# Substitutions in an antibody Fv against Sle1_048

The target is the Sle1_048 protein from Streptomyces.

Target sequence: MAITTLAPADYSPAPIADPVTYKEAALLFMETGYPEFQSNLKTVVRKLTRWGTQDGLRTERRGGVDHVSFSDLLEAHARRHPSPGRP

Starting Fv, with VH and VL each numbered sequentially: VH: QVQLQQSGPRLVRPSQTLSLTCAISGDSVGSKSKDWSWIRQSPSRGLEWLGRTEYLNEWENDYAVSVKSRITVNPDTSRNQFTLQLNSVTPEDTALYYCARADYTIDGGDIWGQGTLVTVSS VL: QSALTQPASVSGSPGQSITISCTGTSSFNGGSPDFSWYQQHPDKAPKVLLYEVDKRFSGVSSRFSGSKSGNTASLTISGLQAEDQADYHCSSETSSNVLVFGGGTKLTVL

Modelled complex:
């Protein structure tokens, strides 16, 4: 039975699937053609970083740089663009 | 509770370097999703953002075009503060100087220091 | 001169609604800029009211609302009160990652 006293150094959670830096994610979102991502790289990086913080997305540091799941960022985008036409 | 406490001289002579410090309590200068700015205010120019430091994937800075040849903003994680250096000041740099923290959603600052009136004069 | 243009002054009577504009040039932050709004009483630091055009900062009254059309943001204050008399500033980030404040608008409540 595992002891559940939590400190960051006391366990190794599963690796993040499809890890990207926020800079890598920003470049990918800028390729989408959506007007909100037709800005400069730093602005898009800040937008995605804000989403990660607001939605509590998990990060892992690799080589001194934080990585986040790209799939999680895609879901964060979808949450901010809900379907119209609800009754 | 997050507070920003400013310190530095109130009188600086022309051609000298203006140096101000903003000490942070209740937060860390290295916190994600935040940036740390210097902003000044004068009757002739209103509010004027000077520059910021932030930790994205590494420490990065952005500076206003009007001052970028003369300005440096540095974080100091060991003292939990950030500083402004503005070189070669003239009387036109006389202003009320603020430091500010901004969540990345806010263009400016959600937490501001108390302000430091700096006079540049012989 | 600021790249964000605000009227120098606006006035209104208690209970009225007023709107303050903030217009940027076409060089602002690509085609879809975000704006923030600040209230500043005399001898006080600015206090954020709105961010991301229309989102109210924590504790800000719902009498403050925001909108934008193109490069023009608008702050609307409904139900004017005497304590709303203050300077109001907008801000936005340029496409070169430089933050800019508008020139400011003095609101007088008559």
């Amino acid at each position: 039975m595992a002891i559940t006293t939590l400190a960051p150094a006391d366990y190794s959670p599963a690796p993040i699937a499809d890890p990207v830096t926020y800079k890598e994610a920003a470049l990918l979102f800028m390729e989408t053609g959506y007007p909100e991502f037709q800005s400069n790289l730093k602005t898009v990086v800040r937008k995605l970083t804000r989403w990660g913080t607001q939605d509590g997305l998990r990060t892992e540091r690799r080589g001194g740089v934080d990585h986040v799941s790209f799939s999680d960022l895609l879901e964060a985008h979808a949450r901010r663009h809900p379907s119209p036409g609800r009754p | 509770q997050v507070q920003l406490q400013q310190s530095g001289p109130r009188l600086v002579r022309p051609s000298q370097t203006l140096s101000l410090t903003c000490a942070i309590s209740g937060d860390s200068v290295g916190s994600k999703s935040k940036d740390w700015s210097w902003i000044r205010q004068s009757p002739s120019r209103g509010l004027e953002w000077l520059g910021r430091t932030e930790y994205l994937n590494e420490w990065e800075n952005d500076y206003a075009v009007s001052v970028k040849s003369r300005i440096t903003v540095n974080p100091d994680t060991s003292r939990n503060q950030f500083t402004l250096q503005l070189n070669s000041v003239t009387p036109e740099d006389t202003a009320l100087y603020y430091c500010a923290r901004a969540d990345y959603t806010i263009d400016g600052g959600d937490i501001w220091g108390q302000g430091t009136l700096v006079t540049v004069s012989s | 001169q600021s790249a964000l243009t605000q009227p120098a002054s606006v006035s209104g009577s208690p209970g009225q609604s007023i709107t303050i504009s903030c217009t940027g040039t076409s060089s602002f932050n690509g085609g879809s800029p975000d704006f923030s709004w600040y209230q500043q009483h005399p001898d006080k630091a600015p206090k954020v009211l709105l961010y991301e055009v229309d989102k109210r900062f924590s504790g800000v009254s719902s009498r403050f609302s925001g909108s934008k059309s193109g490069n023009t943001a608008s702050l609307t204050i409904s139900g004017l009160q005497a304590e709303d008399q203050a300077d109001y500033h907008c801000s936005s980030e340029t496409s070169s990652n430089v933050l800019v404040f508008g020139g400011g608008t003095k609101l007088t409540v008559l």

All structures and effects of sequence changes described here come from computational predictions, not measurements.

## 1. VH E54→Y, VL N29→L and VL G31→E

In the starting design, VH E54 forms a salt bridge with target R46, VL N29 hydrogen bonds to target T43, and VL G31 grazes target Q38. The triple mutant is predicted to underperform the starting design and is dropped.

It has no reliable modelled pose, so its contacts are unknown. Removing an acid beside an arginine is a plausible cost, but any of the three substitutions could be responsible.

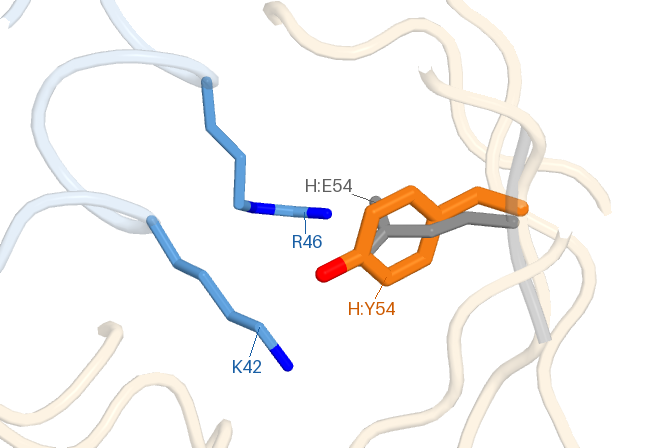
VH E54→Y near target K42 and R46, with the old side chain gray, the new one orange and target residues blue. These views use one predicted model apiece and draw its polar contacts as dashes; the description keeps to bonds found in a majority of the models.

## 2. VH N57→G

VH N57, in CDR-H2, rests against target V65. Per the model, glycine here probably enhances recognition of the target, and this mutant becomes the best design so far.

VH G57 makes a backbone-to-backbone hydrogen bond with target D66. Nearby, VH Y55 gains a hydrogen bond and packing with that aspartate, and VH L56 reaches target T49. Removing the side chain likely lets the loop settle closer to the target's strand.

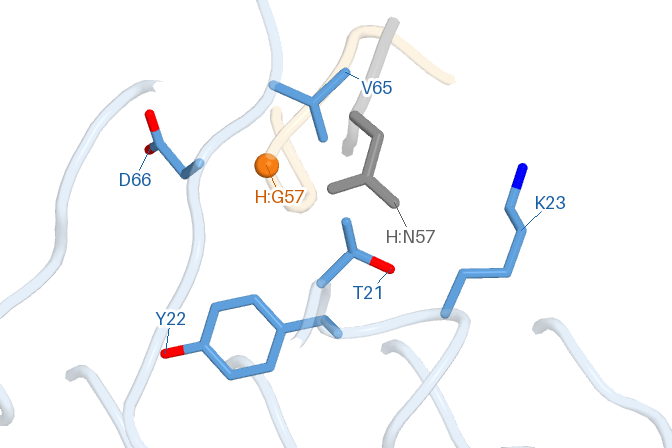
VH N57→G with target T21, Y22, K23, V65 and D66.

## 3. VH S33→G, VH L56→I and VH E58→N

VH S33 hydrogen bonds to and packs against target T53. VH L56 lies against target V45, R46 and T49, while VH E58 brushes target K23 and V65. With these substitutions, the predicted hold on the target loosens, and none is kept.

VH G33 only skims target T49, VH I56 retains just target V45, and VH N58 packs against target V65. Some contacts form elsewhere, but VH D62 loses its salt bridge to target R46. The lost polar contacts may matter, though the individual effects cannot be separated.

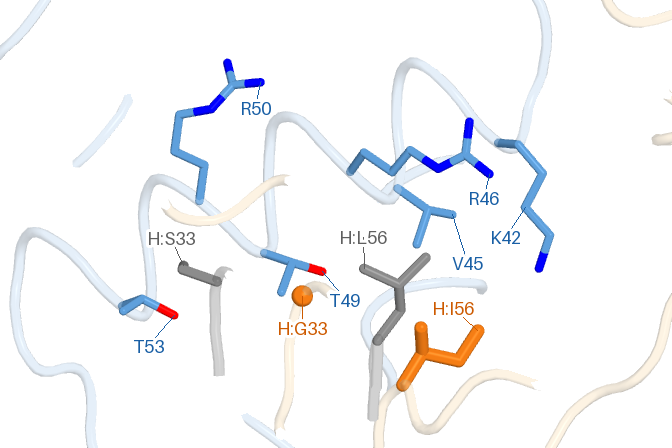
VH L56→I and VH S33→G with target K42, V45, R46, T49, R50 and T53.

## 4. VH L56→E and VH T105→S

VH L56 again starts against target V45, R46 and T49, and VH T105 in CDR-H3 leans on target R50. Predicted engagement of the target intensifies in this mutant, so both substitutions carry forward.

The pose shifts. VH E56 only brushes target V45 and V65, and the VH S105 backbone hydrogen bonds to target T53. VH E54 switches its salt bridge from target R46 to K42, VH Y104 gains a hydrogen bond to target R46, and VH S33 and Y55 lose theirs to target T53 and R61. An extra acid may suit this basic helix, or the smaller serine may permit the new seating.

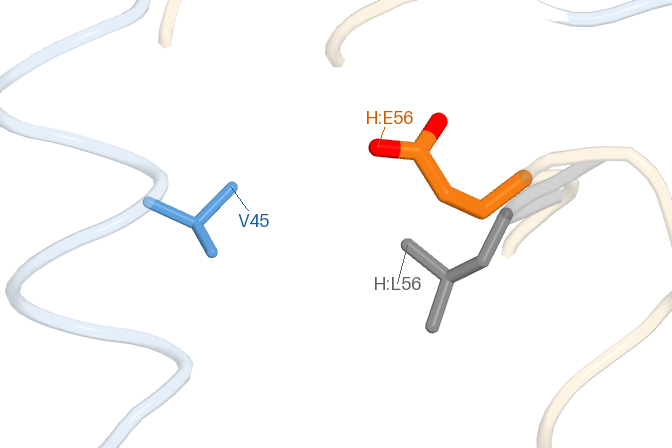
VH L56→E beside target V45, with the old binder laid onto the new pose.

## 5. VH K32→R and VL T94→G

VH K32, in CDR-H1, packs against target D66 and forms a salt bridge with it. VL T94, in CDR-L3, lightly touches target N40. The double mutant is expected to underperform the best design so far and is discarded.

VH R32 keeps the salt bridge but brings its positive charge near target R61. VL G94 has no stable contact, and VL D34 and E52 lose packing against target T43 and R50. Charge repulsion or a floppier CDR-L3 could each explain the decline.

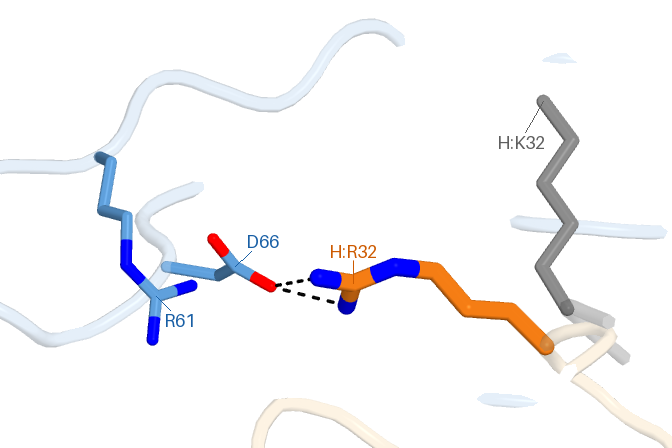
VH K32→R with target R61 and D66, the old binder superimposed on the new pose.

## 6. VH G30→S and VL S32→N

VH G30 has no consistent target contact, and VL S32, in CDR-L1, skims target P35, Q38 and S39. Per the model, the pair probably leaves recognition intact, and the best design so far stays as it is.

VH S30 just reaches target R61, while VL N32 hydrogen bonds to the backbone of target P35. An exposed hydrogen bond often gains little because it replaces one with water, which may be the case here.

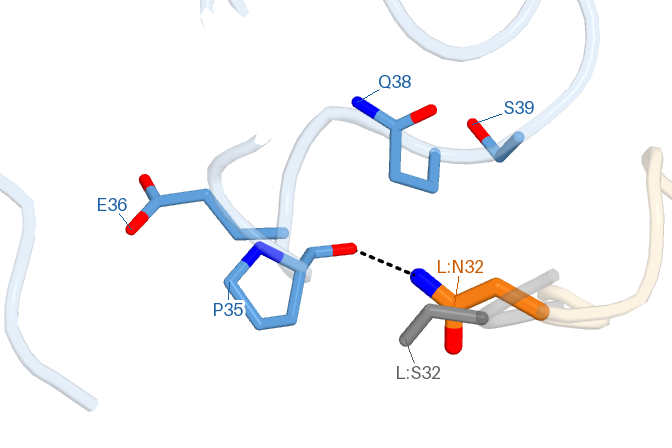
VL S32→N with target P35, E36, Q38 and S39.

## 7. VL S32→N

This mutant changes only VL S32, with its light contacts to target P35, Q38 and S39. The modelled hold on the target is essentially unchanged, and the mutant is not adopted.

The hydrogen bond to the target P35 backbone reappears, while VL E52 stops packing against target R50. On its own, asparagine looks tolerated without offering a net gain.

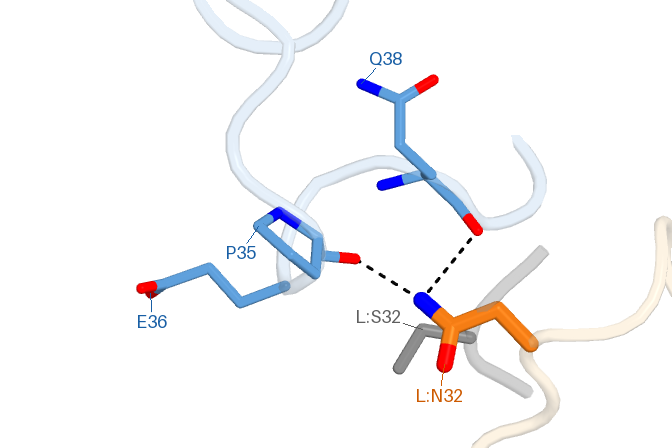
VL S32→N with target P35, E36 and Q38.

## 8. VH I106→V, VL S32→N and VL E93→S

VH I106 grazes target R50 and T53, and VL S32 skims the loop around target P35. VL E93, in CDR-L3, has packing and a salt bridge with target R46, plus a backbone hydrogen bond to target N40. Computed engagement persists at about the same level, and the set is not kept.

VH V106 makes the same light contacts, and VL N32 both bonds to and packs against target P35. VL S93 merely brushes target N40 and T43. The salt bridge therefore seems dispensable, unless the other substitutions compensate for it.

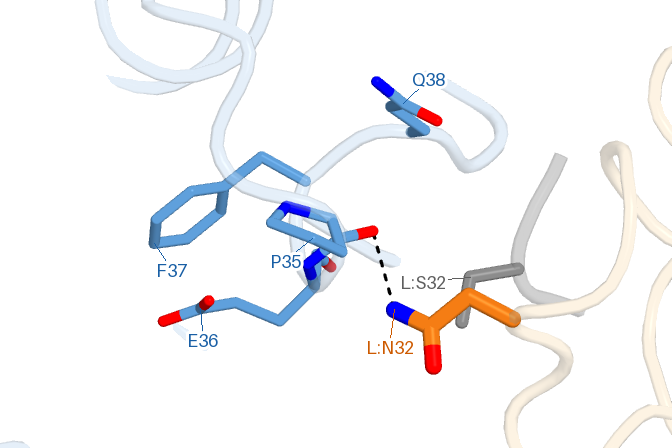
VL S32→N with target P35, E36, F37 and Q38.

## 9. VL E93→D

This substitution shortens VL E93 by one methylene, preserving the charge that faces target R46. The mutant is predicted to underperform the best design so far and is set aside.

VL D93 retains the salt bridge but loses the packing against target R46 and the backbone bond to target N40. VH Y104 also loses its hydrogen bond to target R46. Charge alone is apparently not enough, and a short acid may pay for shedding water without packing well in return.

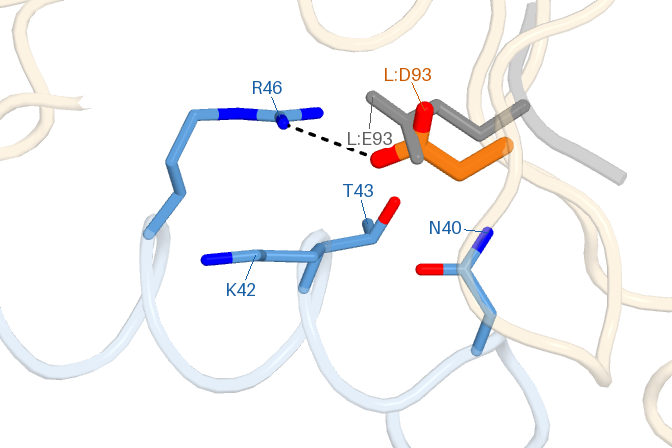
VL E93→D with target N40, K42, T43 and R46.

## 10. VH G57→I

In the current pose, VH G57 sits lightly against target G63, G64 and V65. Per the model, isoleucine probably impairs recognition, so glycine stays.

VH I57 packs against target V65, as the original asparagine did. Both fare worse than glycine, suggesting that close approach or backbone freedom matters more here than side-chain contact.

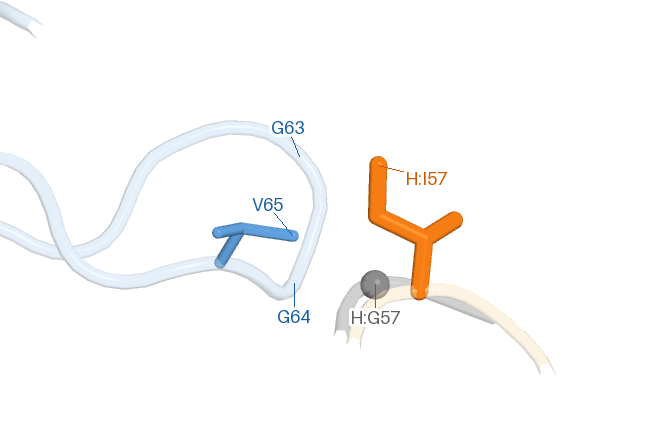
VH G57→I with target G63, G64 and V65.

## 11. VH K32→Q, VL S32→N and VL V98→S

VH K32 holds its salt bridge with target D66, VL S32 brushes the target P35 loop, and VL V98 has no lasting target contact. With these substitutions, the predicted hold tightens, and all three carry forward.

VH Q32 hydrogen bonds to target R61 and the backbone of target D66, and packs against target V65 and D66. VL N32 makes its usual bond, while VL S98 stays off the target. Glutamine is the likeliest contributor, since a neutral amide can sit between opposite charges without repelling either, but no mutant isolates K32→Q.

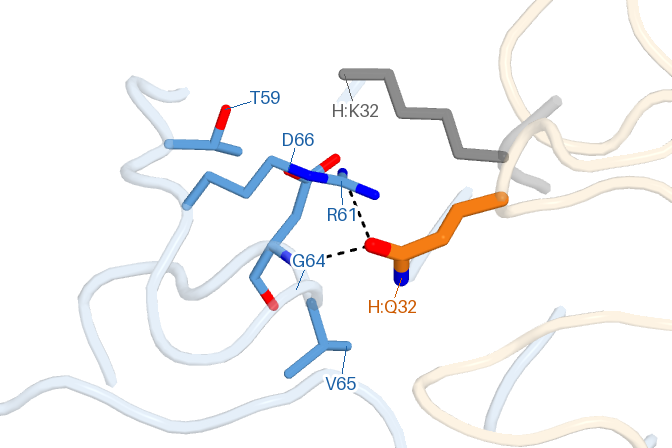
VH K32→Q with target T59, R61, G64, V65 and D66.

## 12. VH A102→L

VH A102 lies in CDR-H3 and makes no stable contact with the target. Modelled engagement intensifies with leucine, making this the best design so far.

VH L102 makes no stable contact either, and VH E54 and Y104 lose packing against target K42 and T49. The contacts do not explain the gain, although leucine might support the loop from within.

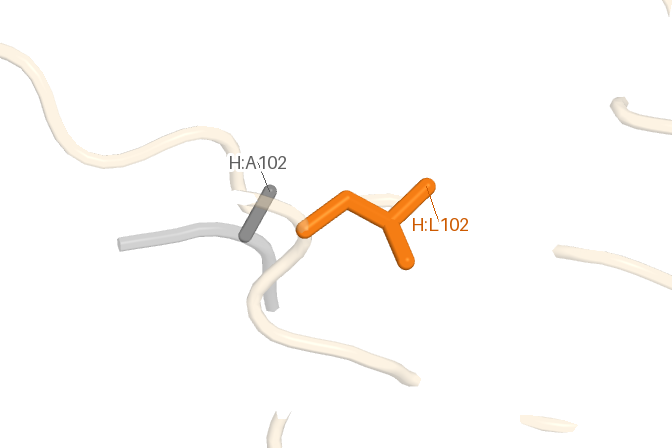
VH A102→L, with no target residue close enough to draw.

## 13. VH S33→G and VL T94→G

VH S33 now grazes target T49, and the VL T94 backbone hydrogen bonds to target N40. The double mutant is predicted to underperform the best design so far by a wide margin and is dropped.

Neither glycine keeps a steady contact. Glycine could in principle make the same backbone bond, so its loss suggests altered loop shape or mobility. Each substitution also appears in an earlier mutant that fares worse, but neither is tested alone.

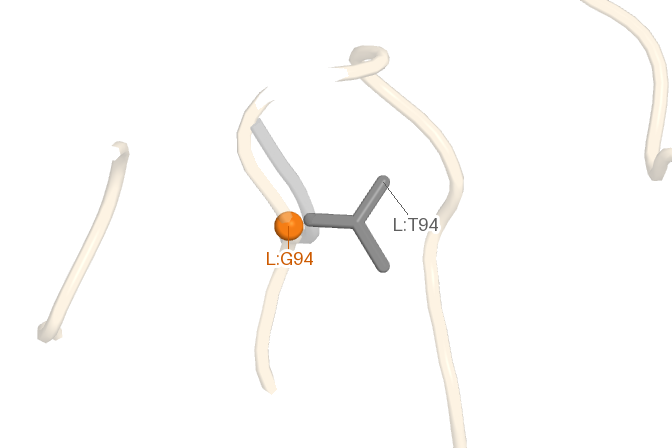
VL T94→G with the old binder laid onto the new pose and no target residue near enough to draw.

## 14. VL E93→L

At this stage, VL E93 contacts the target through its salt bridge with R46. Per the model, leucine probably enhances recognition, and it is kept.

VL L93 packs against target K42 and R46. VL N97 also gains packing against target K42 as VH R52 loses it, and VH S105 settles against target T53. Lysine and arginine have long hydrocarbon stems, and covering them seems worth more here than another charge pair. That fits serine being tolerated and aspartate doing poorly.

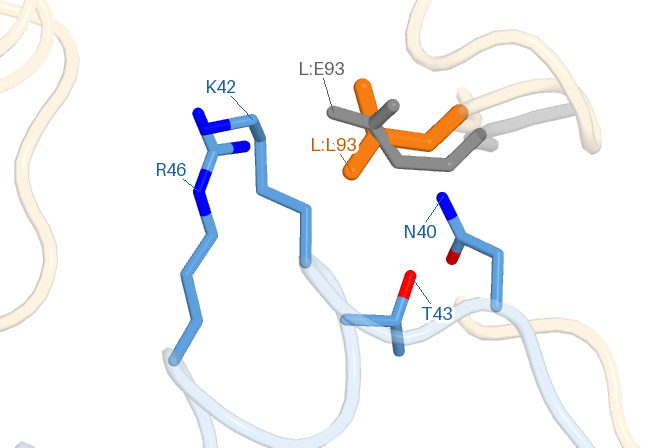
VL E93→L with target N40, K42, T43 and R46.

## 15. VH Q32→R

VH Q32 lies against target V65 and D66 and hydrogen bonds to the latter's backbone. With arginine, the computed hold loosens, so glutamine stays.

VH R32 keeps the packing but trades the backbone bond for a salt bridge with target D66, and VH Y55 loses its hydrogen bond to the target G64 backbone. The charge pair apparently does not repay those losses.

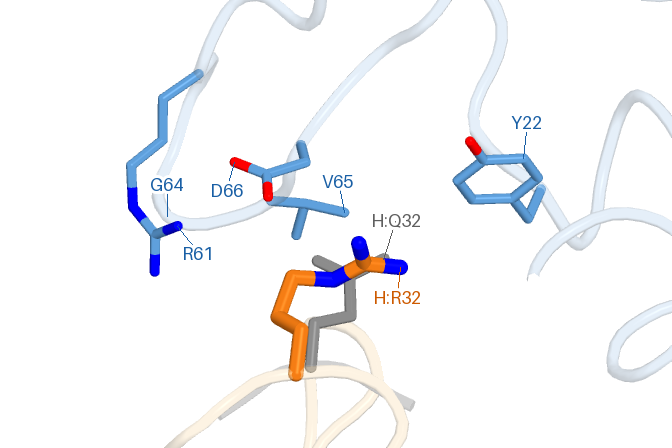
VH Q32→R with target Y22, R61, G64, V65 and D66.

## The final design and what the target wants

The best design overall is mutant 14, predicted to bind far better than the start. It carries VH K32→Q, L56→E, N57→G, A102→L and T105→S, plus VL S32→N, E93→L and V98→S.

Final sequences: VH: QVQLQQSGPRLVRPSQTLSLTCAISGDSVGSQSKDWSWIRQSPSRGLEWLGRTEYEGEWENDYAVSVKSRITVNPDTSRNQFTLQLNSVTPEDTALYYCARLDYSIDGGDIWGQGTLVTVSS VL: QSALTQPASVSGSPGQSITISCTGTSSFNGGNPDFSWYQQHPDKAPKVLLYEVDKRFSGVSSRFSGSKSGNTASLTISGLQAEDQADYHCSSLTSSNSLVFGGGTKLTVL

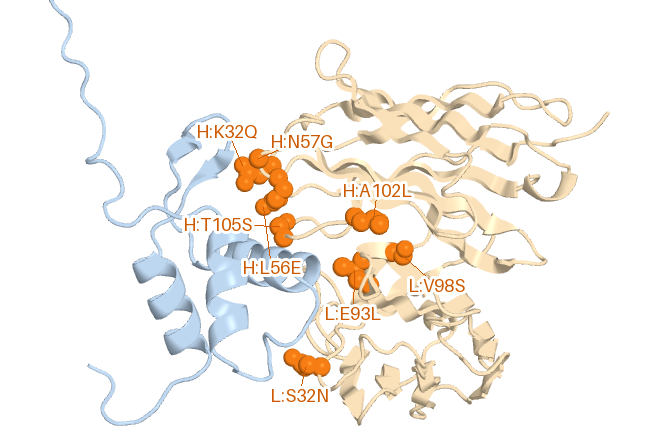
The final complex, with the target pale blue, the binder pale orange and side chains that differ from the start as orange spheres.

Along the target's basic helix, the predictions favor acids combined with packing. VH D35, E54 and E60 pair with target K42 and R46 between them, and VL E52 pairs with target K47 and R50. VL L93, VH Y104 and VL Y51 supply nonpolar or aromatic surface against target K42, R46 and R50.

Around target G64 to D66, they favor neutral backbone partners, namely VH Q32 and Y55, with glycine at VH 57. VL T94 and N97 hydrogen bond to target N40, and leucine is preferred at VH 102 despite lacking steady target contact.

The predictions argue against arginine at VH 32, bulk at VH 57, aspartate at VL 93 and, most strongly, glycines at VH 33 and VL 94 together.